An exposed strand edge beside a greasy patch poses a double chemical problem: backbone groups need hydrogen-bond partners, while the neighbouring side chains need cover from water. This site on a VOC family protein from Lachnospiraceae has both, with charged residues around the rim. Every statement about binding here rests on a prediction, with structures and outcomes alike computed rather than measured.

Target sequence: MNKCGIAYLAFEVDDVEKTLLLLLEKGGKQIGELVKTEYEGGKKAVFVYAADCEGNIIEIQSWSE

Starting minibinder, 84 residues: GSPRPPLSKEEIRNHRRALRDMEDYRAALERREAVPVAIAFNLNGPTRIYDSPRAVLSPSRRRWRIIAVDIFIENTRERIAASQ

Modelled complex:
């Protein structure tokens, strides 16, 4: 989800859970739960947020049909 | 490992473009240059810069973004290499 006017870093990755674990190993923390959503046409997304101890957030996402 | 199909030639080109964009972004962060504050890197589409200012990031945000970008650069390189 795009956040207009807010600091926002996002990455499309092929494996959100694996990538999240790597971020956690580097001192990140998961913010909230993994979100799975389905869009028009059956396209699916998985999103999660990870932050450092200062609250700087990134989003990682993957897409599938 | 994973039973993922190798990338097509088109997908490799797209991944290499994404890799270049991430590497350029990382270099700008390292040099403490003003960068897009709201940005998304896509593997199968163009890099998106959202309606946001360019800014020199705070030290903590800069450090965190470099850590994250390095993970994504390495993962992208591994995906390309596994497909060649």
């Amino acid at each position: 989800m795009n956040k207009c006017g807010i600091a926002y870093l996002a990455f499309e990755v092929d494996d959100v859970e694996k990538t999240l674990l790597l971020l956690l190993e580097k001192g990140g923390k998961q913010i909230g739960e993994l979100v799975k959503t389905e869009y028009e046409g059956g396209k699916k997304a998985v999103f999660v947020y990870a932050a450092d101890c200062e609250g700087n957030i990134i989003e990682i996402q993957s897409w599938s049909e | 490992g994973s039973p993922r199909p190798p990338l097509s030639k088109e997908e490799i080109r797209n991944h290499r473009r994404a890799l270049r964009d991430m590497e350029d972004y990382r270099a700008a962060l390292e040099r403490r240059e003003a960068v897009p504050v709201a940005i998304a890197f896509n593997l199968n589409g163009p890099t998106r810069i959202y309606d946001s200012p360019r800014a020199v990031l705070s030290p903590s945000r800069r450090r965190w973004r470099i850590i994250a970008v390095d993970i994504f650069i390495e993962n992208t390189r591994e995906r390309i290499a596994a497909s060649q």

The binder pairs its strand with the backbone of target Y8, A10 and E12, and lays its second helix across the target's strands and helix. Each mutant is built on the best design so far and compared with it. Changes always refer to the binder.

Adding R4L and R61A to the binder should make binding tighter. In a loop, L4 still touches target D14 but gives up arginine's salt bridge. In the second helix, A61 loses a hydrogen bond to target N56 and hardly reaches it, and binder D51 also lets go of target C4 and G5. These losses do not explain the gain. Both changes are carried forward.

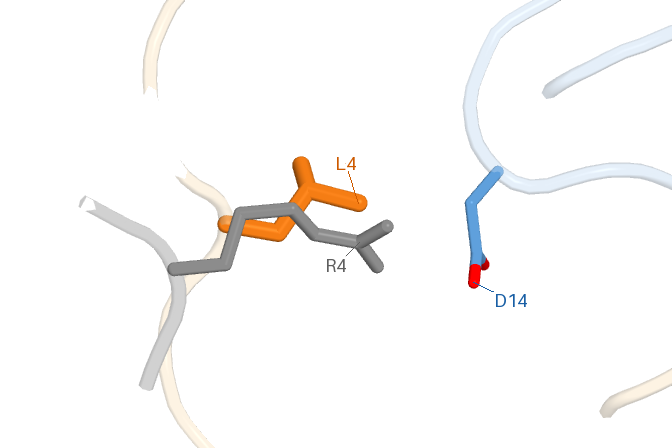
R4L beside target D14, with the old side chain gray, the new one orange and target residues blue. The close-ups each come from a single predicted structure, whose polar contacts are dashed; the discussion ignores those that don't recur across predictions.

The modeled complex suggests that W64F greatly loosens binding. In the second helix, W64 lies against target L23, G28, A50, A51, D52 and N56 and hydrogen-bonds to the N56 backbone. Phenylalanine picks up target K26 and I58 but loses A50, A51 and N56. Its smaller ring and missing NH donor probably account for the cost, and W64 stays.

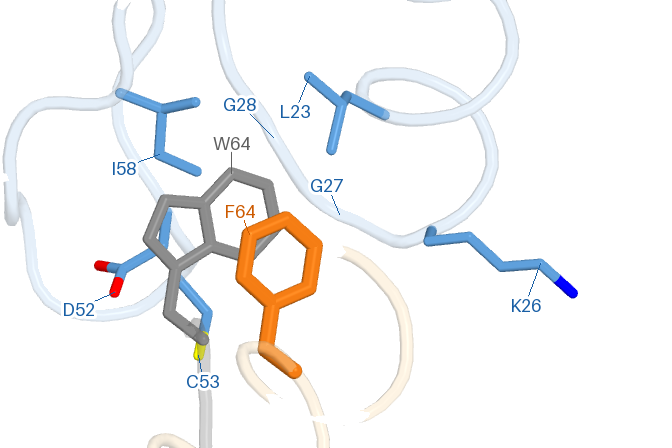
W64F among target L23, K26, G28, D52 and I58.

All told, the mutant with N75D and E78D is expected to bind about as well as the best design so far. Both sit in the second helix. D75 forms a salt bridge with target K18 but approaches the like charge of target D14, so the effects may cancel. D78 loses a marginal contact with that same lysine. Neither is kept.

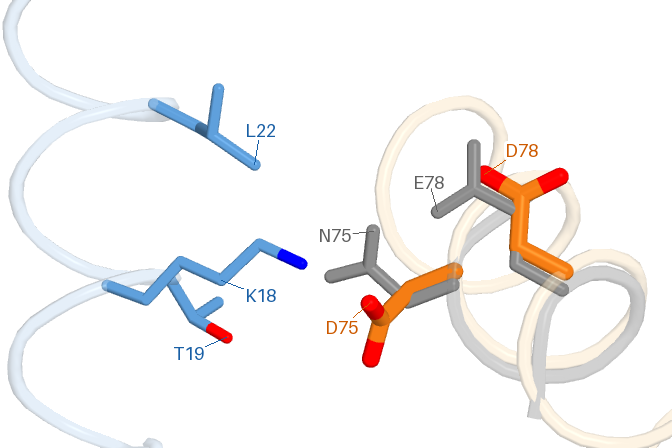
N75D and E78D near target K18, T19 and L22.

A40H with Y50P is predicted to be roughly neutral. In the binder's strand, histidine rests on target A10 as alanine does, while proline in the loop gives up tyrosine's contact with target Y8. That contact seems dispensable, but the pair is not adopted.

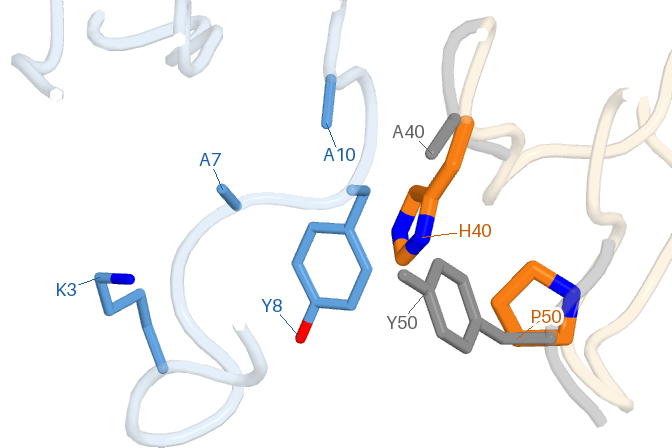
A40H and Y50P with target K3, A7, Y8 and A10.

Following I49V and R65F, predicted binding is reduced. Loop position 49 has no lasting contact either way. In the second helix, F65 extends beyond target L9 to A7, N56 and I58, but binder A40, L43 and S60 lose packing elsewhere. The ring may gain its contacts at the expense of the overall fit. Both changes are dropped.

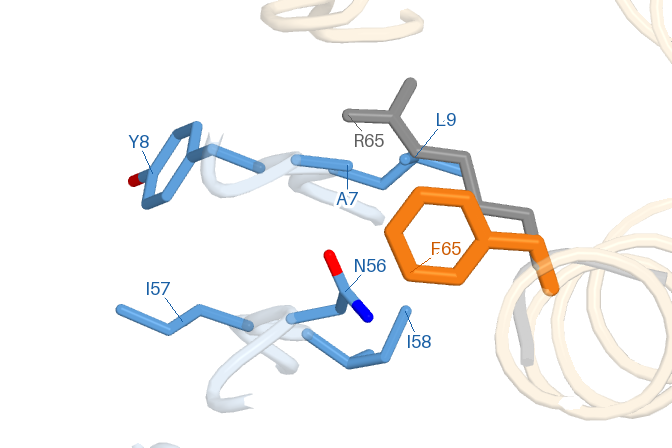
R65F against target A7, L9, N56 and I58.

Relative to the best design so far, V37W with S60K greatly weakens the modeled association. Loop residue W37 keeps valine's contact with target A7 and backbone bond to target Y8. In the second helix, K60 loses serine's hydrogen bond to target N56, and binder W64 loses its own bond to that residue. Disturbing this polar cluster is a plausible cause, and the mutant is set aside.

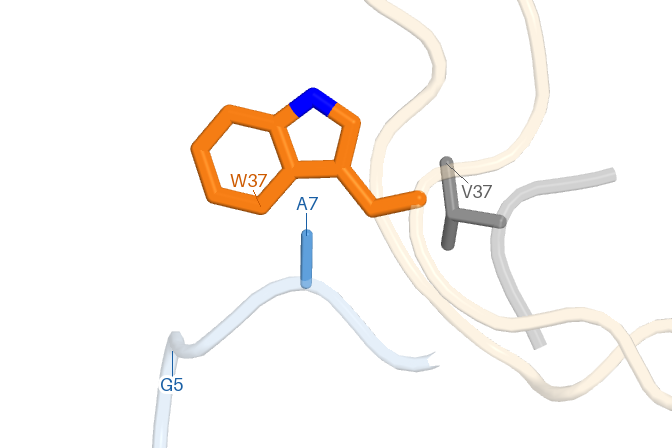
V37W beside target G5 and A7.

Adding A38I and F72Y should make binding much weaker. Beforehand, strand residue A38 only grazes target Y8, while F72 in the second helix sits among target F11, V13, T19, I58 and I60. The mutant cannot be placed reliably on the target, so its contacts are unknown. A hydroxyl in that largely nonpolar pocket could be costly, as could crowding at the strand. Neither change is kept.

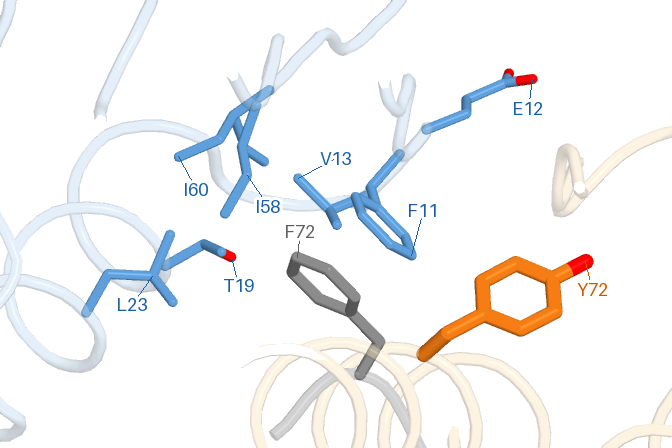
F72Y with target F11, V13, T19, I58 and I60.

The modeled complex suggests that A61F with I71V loosens binding. Both lie in the second helix. F61 reaches target A7 and N56, while its neighbour S60 trades a hydrogen bond to target N56 for one to E54. V71 keeps target L22 but exchanges L23 for K26. Either shift could contribute, and both changes are discarded.

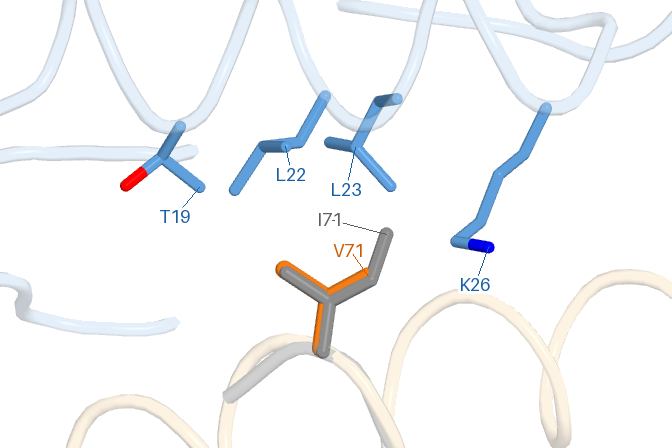
I71V facing target T19, L22, L23 and K26.

All told, the mutant with Y50F and A61Y is predicted to bind far more weakly. F50 preserves the loop's contact with target Y8. Y61 presses on target A7 and N56, binder S60 again loses its bond to N56, and binder W64 slips off target A50. The recurring pattern suggests that a ring at 61 displaces its neighbours. The pair is rejected.

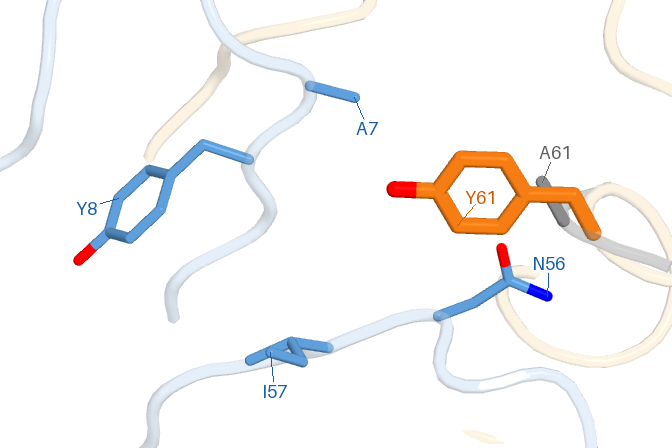
A61Y near target A7, Y8, N56 and I57.

V37W with Y50S is probably neutral for computed binding. W37 still touches target A7, though here without the backbone bond to target Y8, and S50 leaves Y8 as well. Neither is kept. Tolerance of V37W here points toward S60K as the trouble in the earlier pairing, although that change is never tested alone.

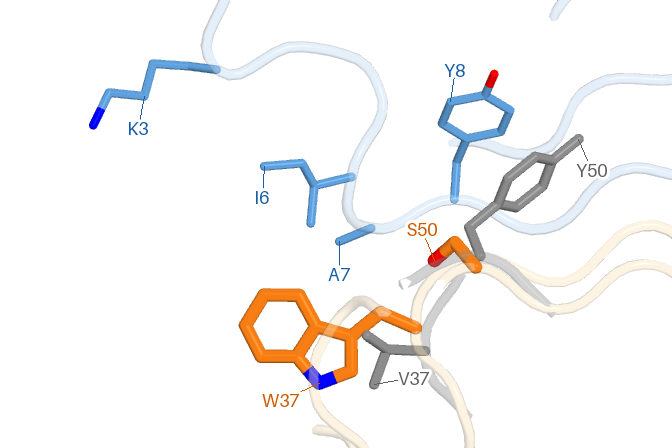
V37W and Y50S with target K3, I6, A7 and Y8.

Following A61F alone, predicted binding is sharply reduced. Where alanine scarcely meets the target, the ring contacts target A7 and N56, but binder S60 loses its N56 bond and binder W64 loses target A50. This isolates the harm to position 61, probably through crowding, so alanine stays. The contacts do not clearly explain why the penalty is milder alongside I71V.

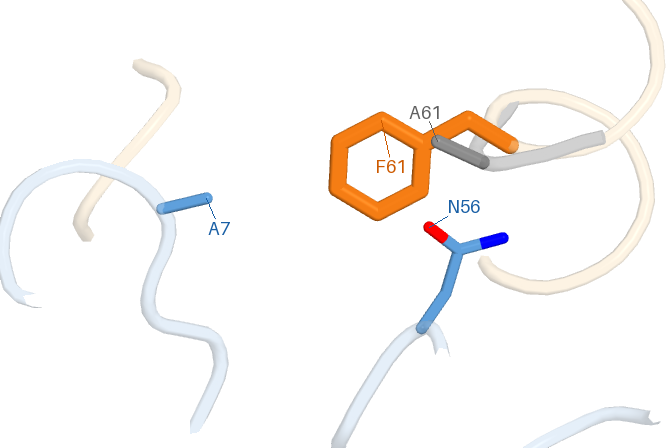
A61F beside target A7 and N56.

Relative to the best design so far, S52A with V69L strengthens the modeled association. In a loop, A52 settles against target G5, where serine has no stable contact. In the second helix, L69 meets target F11 as valine does, and its longer side chain may cover the ring better. Their contributions cannot be separated, and both are carried forward.

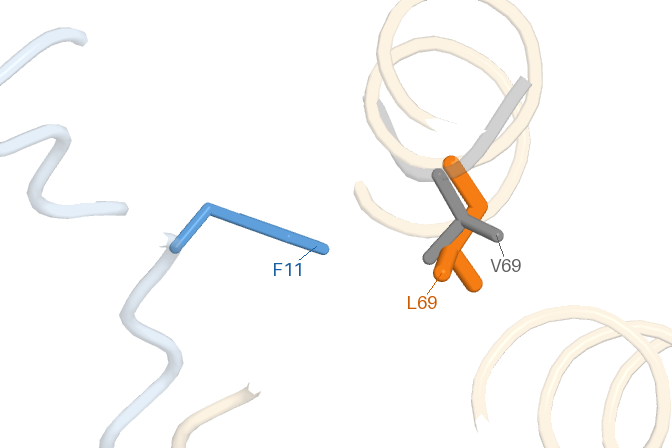
V69L against target F11.

Adding L43H and R79H should leave binding much the same. Loop residue H43 keeps the backbone's bond to target E12 and adds a hydrogen bond to target D14. In the second helix, H79 replaces a salt bridge to D14 with a hydrogen bond, and binder H15 bonds there too. The polar exchanges seem to balance, and neither change is kept.

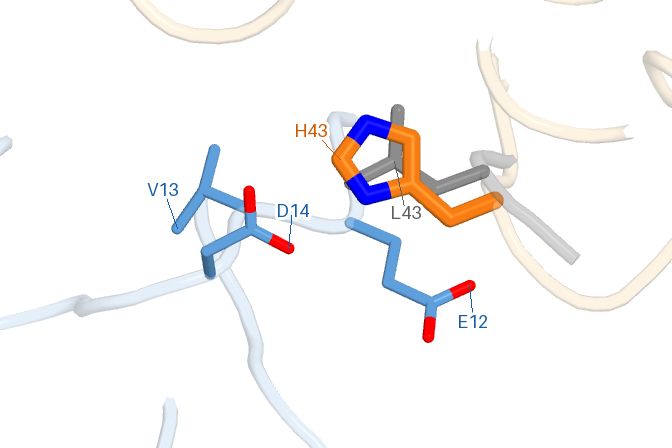
L43H alongside target E12, V13 and D14.

The modeled complex suggests that L43K with I71V does not appreciably change binding. K43 trades packing on target E12 and V13 for a salt bridge with D14, keeping its backbone bond. V71 again moves from target L23 to K26. An exposed salt bridge competes with water, which may limit its value. The pair is not adopted.

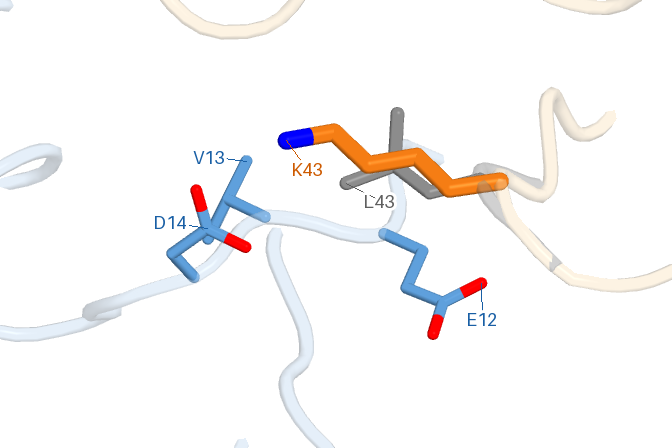
L43K alongside target E12, V13 and D14.

All told, the mutant with A38D and L43Y is expected to bind about equally well. Strand residue D38 gains a hydrogen bond to the backbone of target Y8, and Y43 extends its packing to target D14, while binder A52 loses target G5. Every residue tried at 43 keeps its backbone bond to target E12, which may explain the tolerance there. Neither change is retained.

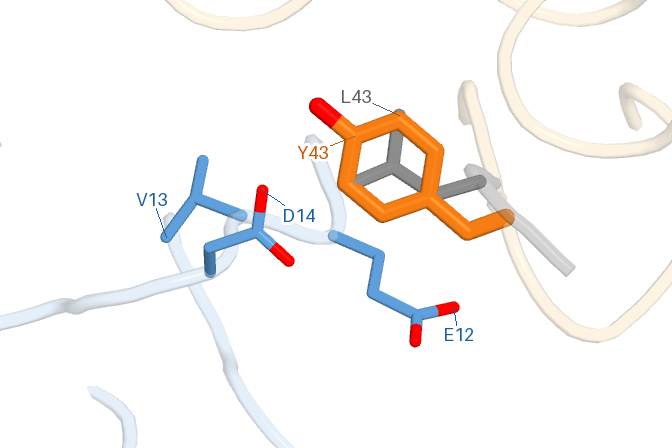
L43Y alongside target E12, V13 and D14.

F72V probably makes a better binder, according to the prediction. Valine keeps target F11 and V13 but no longer reaches T19, I58 or I60. Meanwhile binder A68 comes onto target F11, and binder H15 and L43 engage target D14. The smaller side chain may let the second helix seat more closely. This change is carried forward.

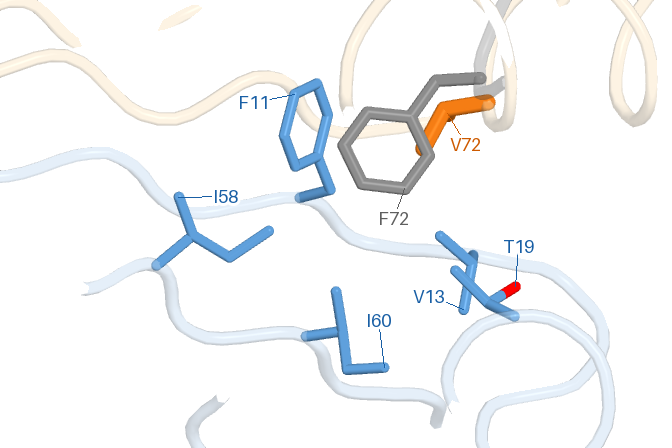
F72V with target F11, V13, T19, I58 and I60.

Following V37L and F41D, predicted binding is reduced. Both positions keep their backbone hydrogen bonds, but L37 loses target A7, strand residue D41 loses the ring's packing on target L9 and F11, and binder Y50 leaves target Y8. A carboxylate facing nonpolar side chains is the likelier cause, though it is not isolated. Both changes are dropped.

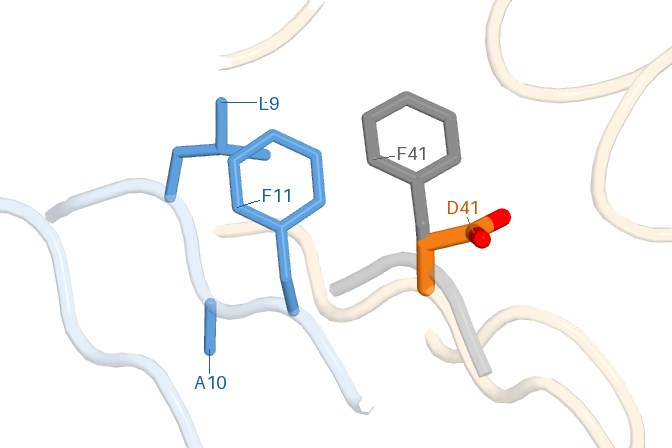
F41D opposite target L9, A10 and F11.

Relative to the best design so far, V37Y with W64L greatly weakens the modeled association. Y37 touches target A7 but loses the backbone bond to Y8. L64 contacts target D52, N56 and I58, giving up L23, G28, A50, A51 and tryptophan's hydrogen bond. The resemblance to W64F suggests that losing the indole is the main cost. Neither change is kept.

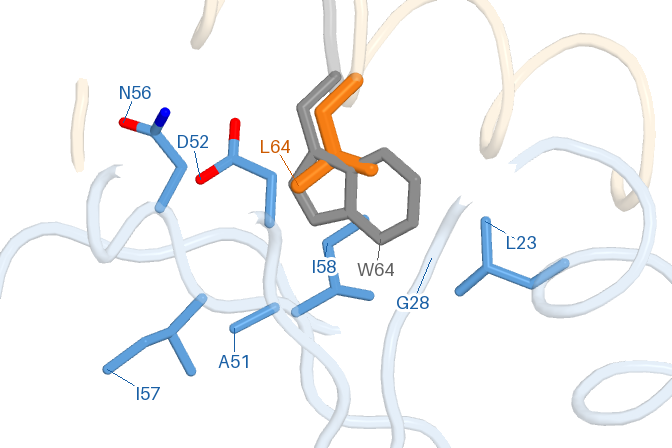
W64L among target L23, G28, A51, D52, N56 and I58.

The best design overall carries R4L, S52A, R61A, V69L and F72V, and is predicted to bind far better than the start, with a confidently modeled interface.

Final sequence: GSPLPPLSKEEIRNHRRALRDMEDYRAALERREAVPVAIAFNLNGPTRIYDAPRAVLSPSARRWRIIALDIVIENTRERIAASQ

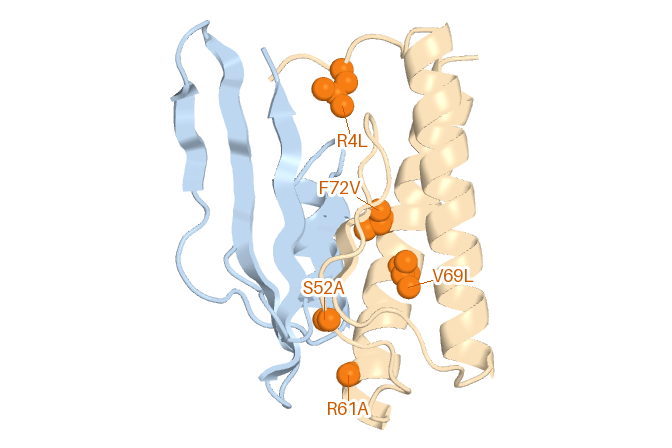
The whole final complex, with the target pale blue, the binder pale orange and side chains that differ from the start as orange spheres.

The predictions favor a binder whose backbone at 37, 39 and 41 pairs with target Y8, A10 and E12, with nonpolar cover beside it. Around target F11, that means phenylalanine at binder 41, leucine at 69 (tested only with A52) and compact valine in preference to a ring at 72. Near target N56, they favor tryptophan at binder 64 for its breadth and hydrogen bond, small polar serine at 60 and alanine at 61. Binder positions 43 and 50 accept varied side chains, and new salt bridges to target D14 or K18 bring no evident gain. The predictions argue against shrinking W64 or placing a ring at 61 and, from paired changes only, against lysine at 60, aspartate at 41, phenylalanine at 65 and tyrosine at 72.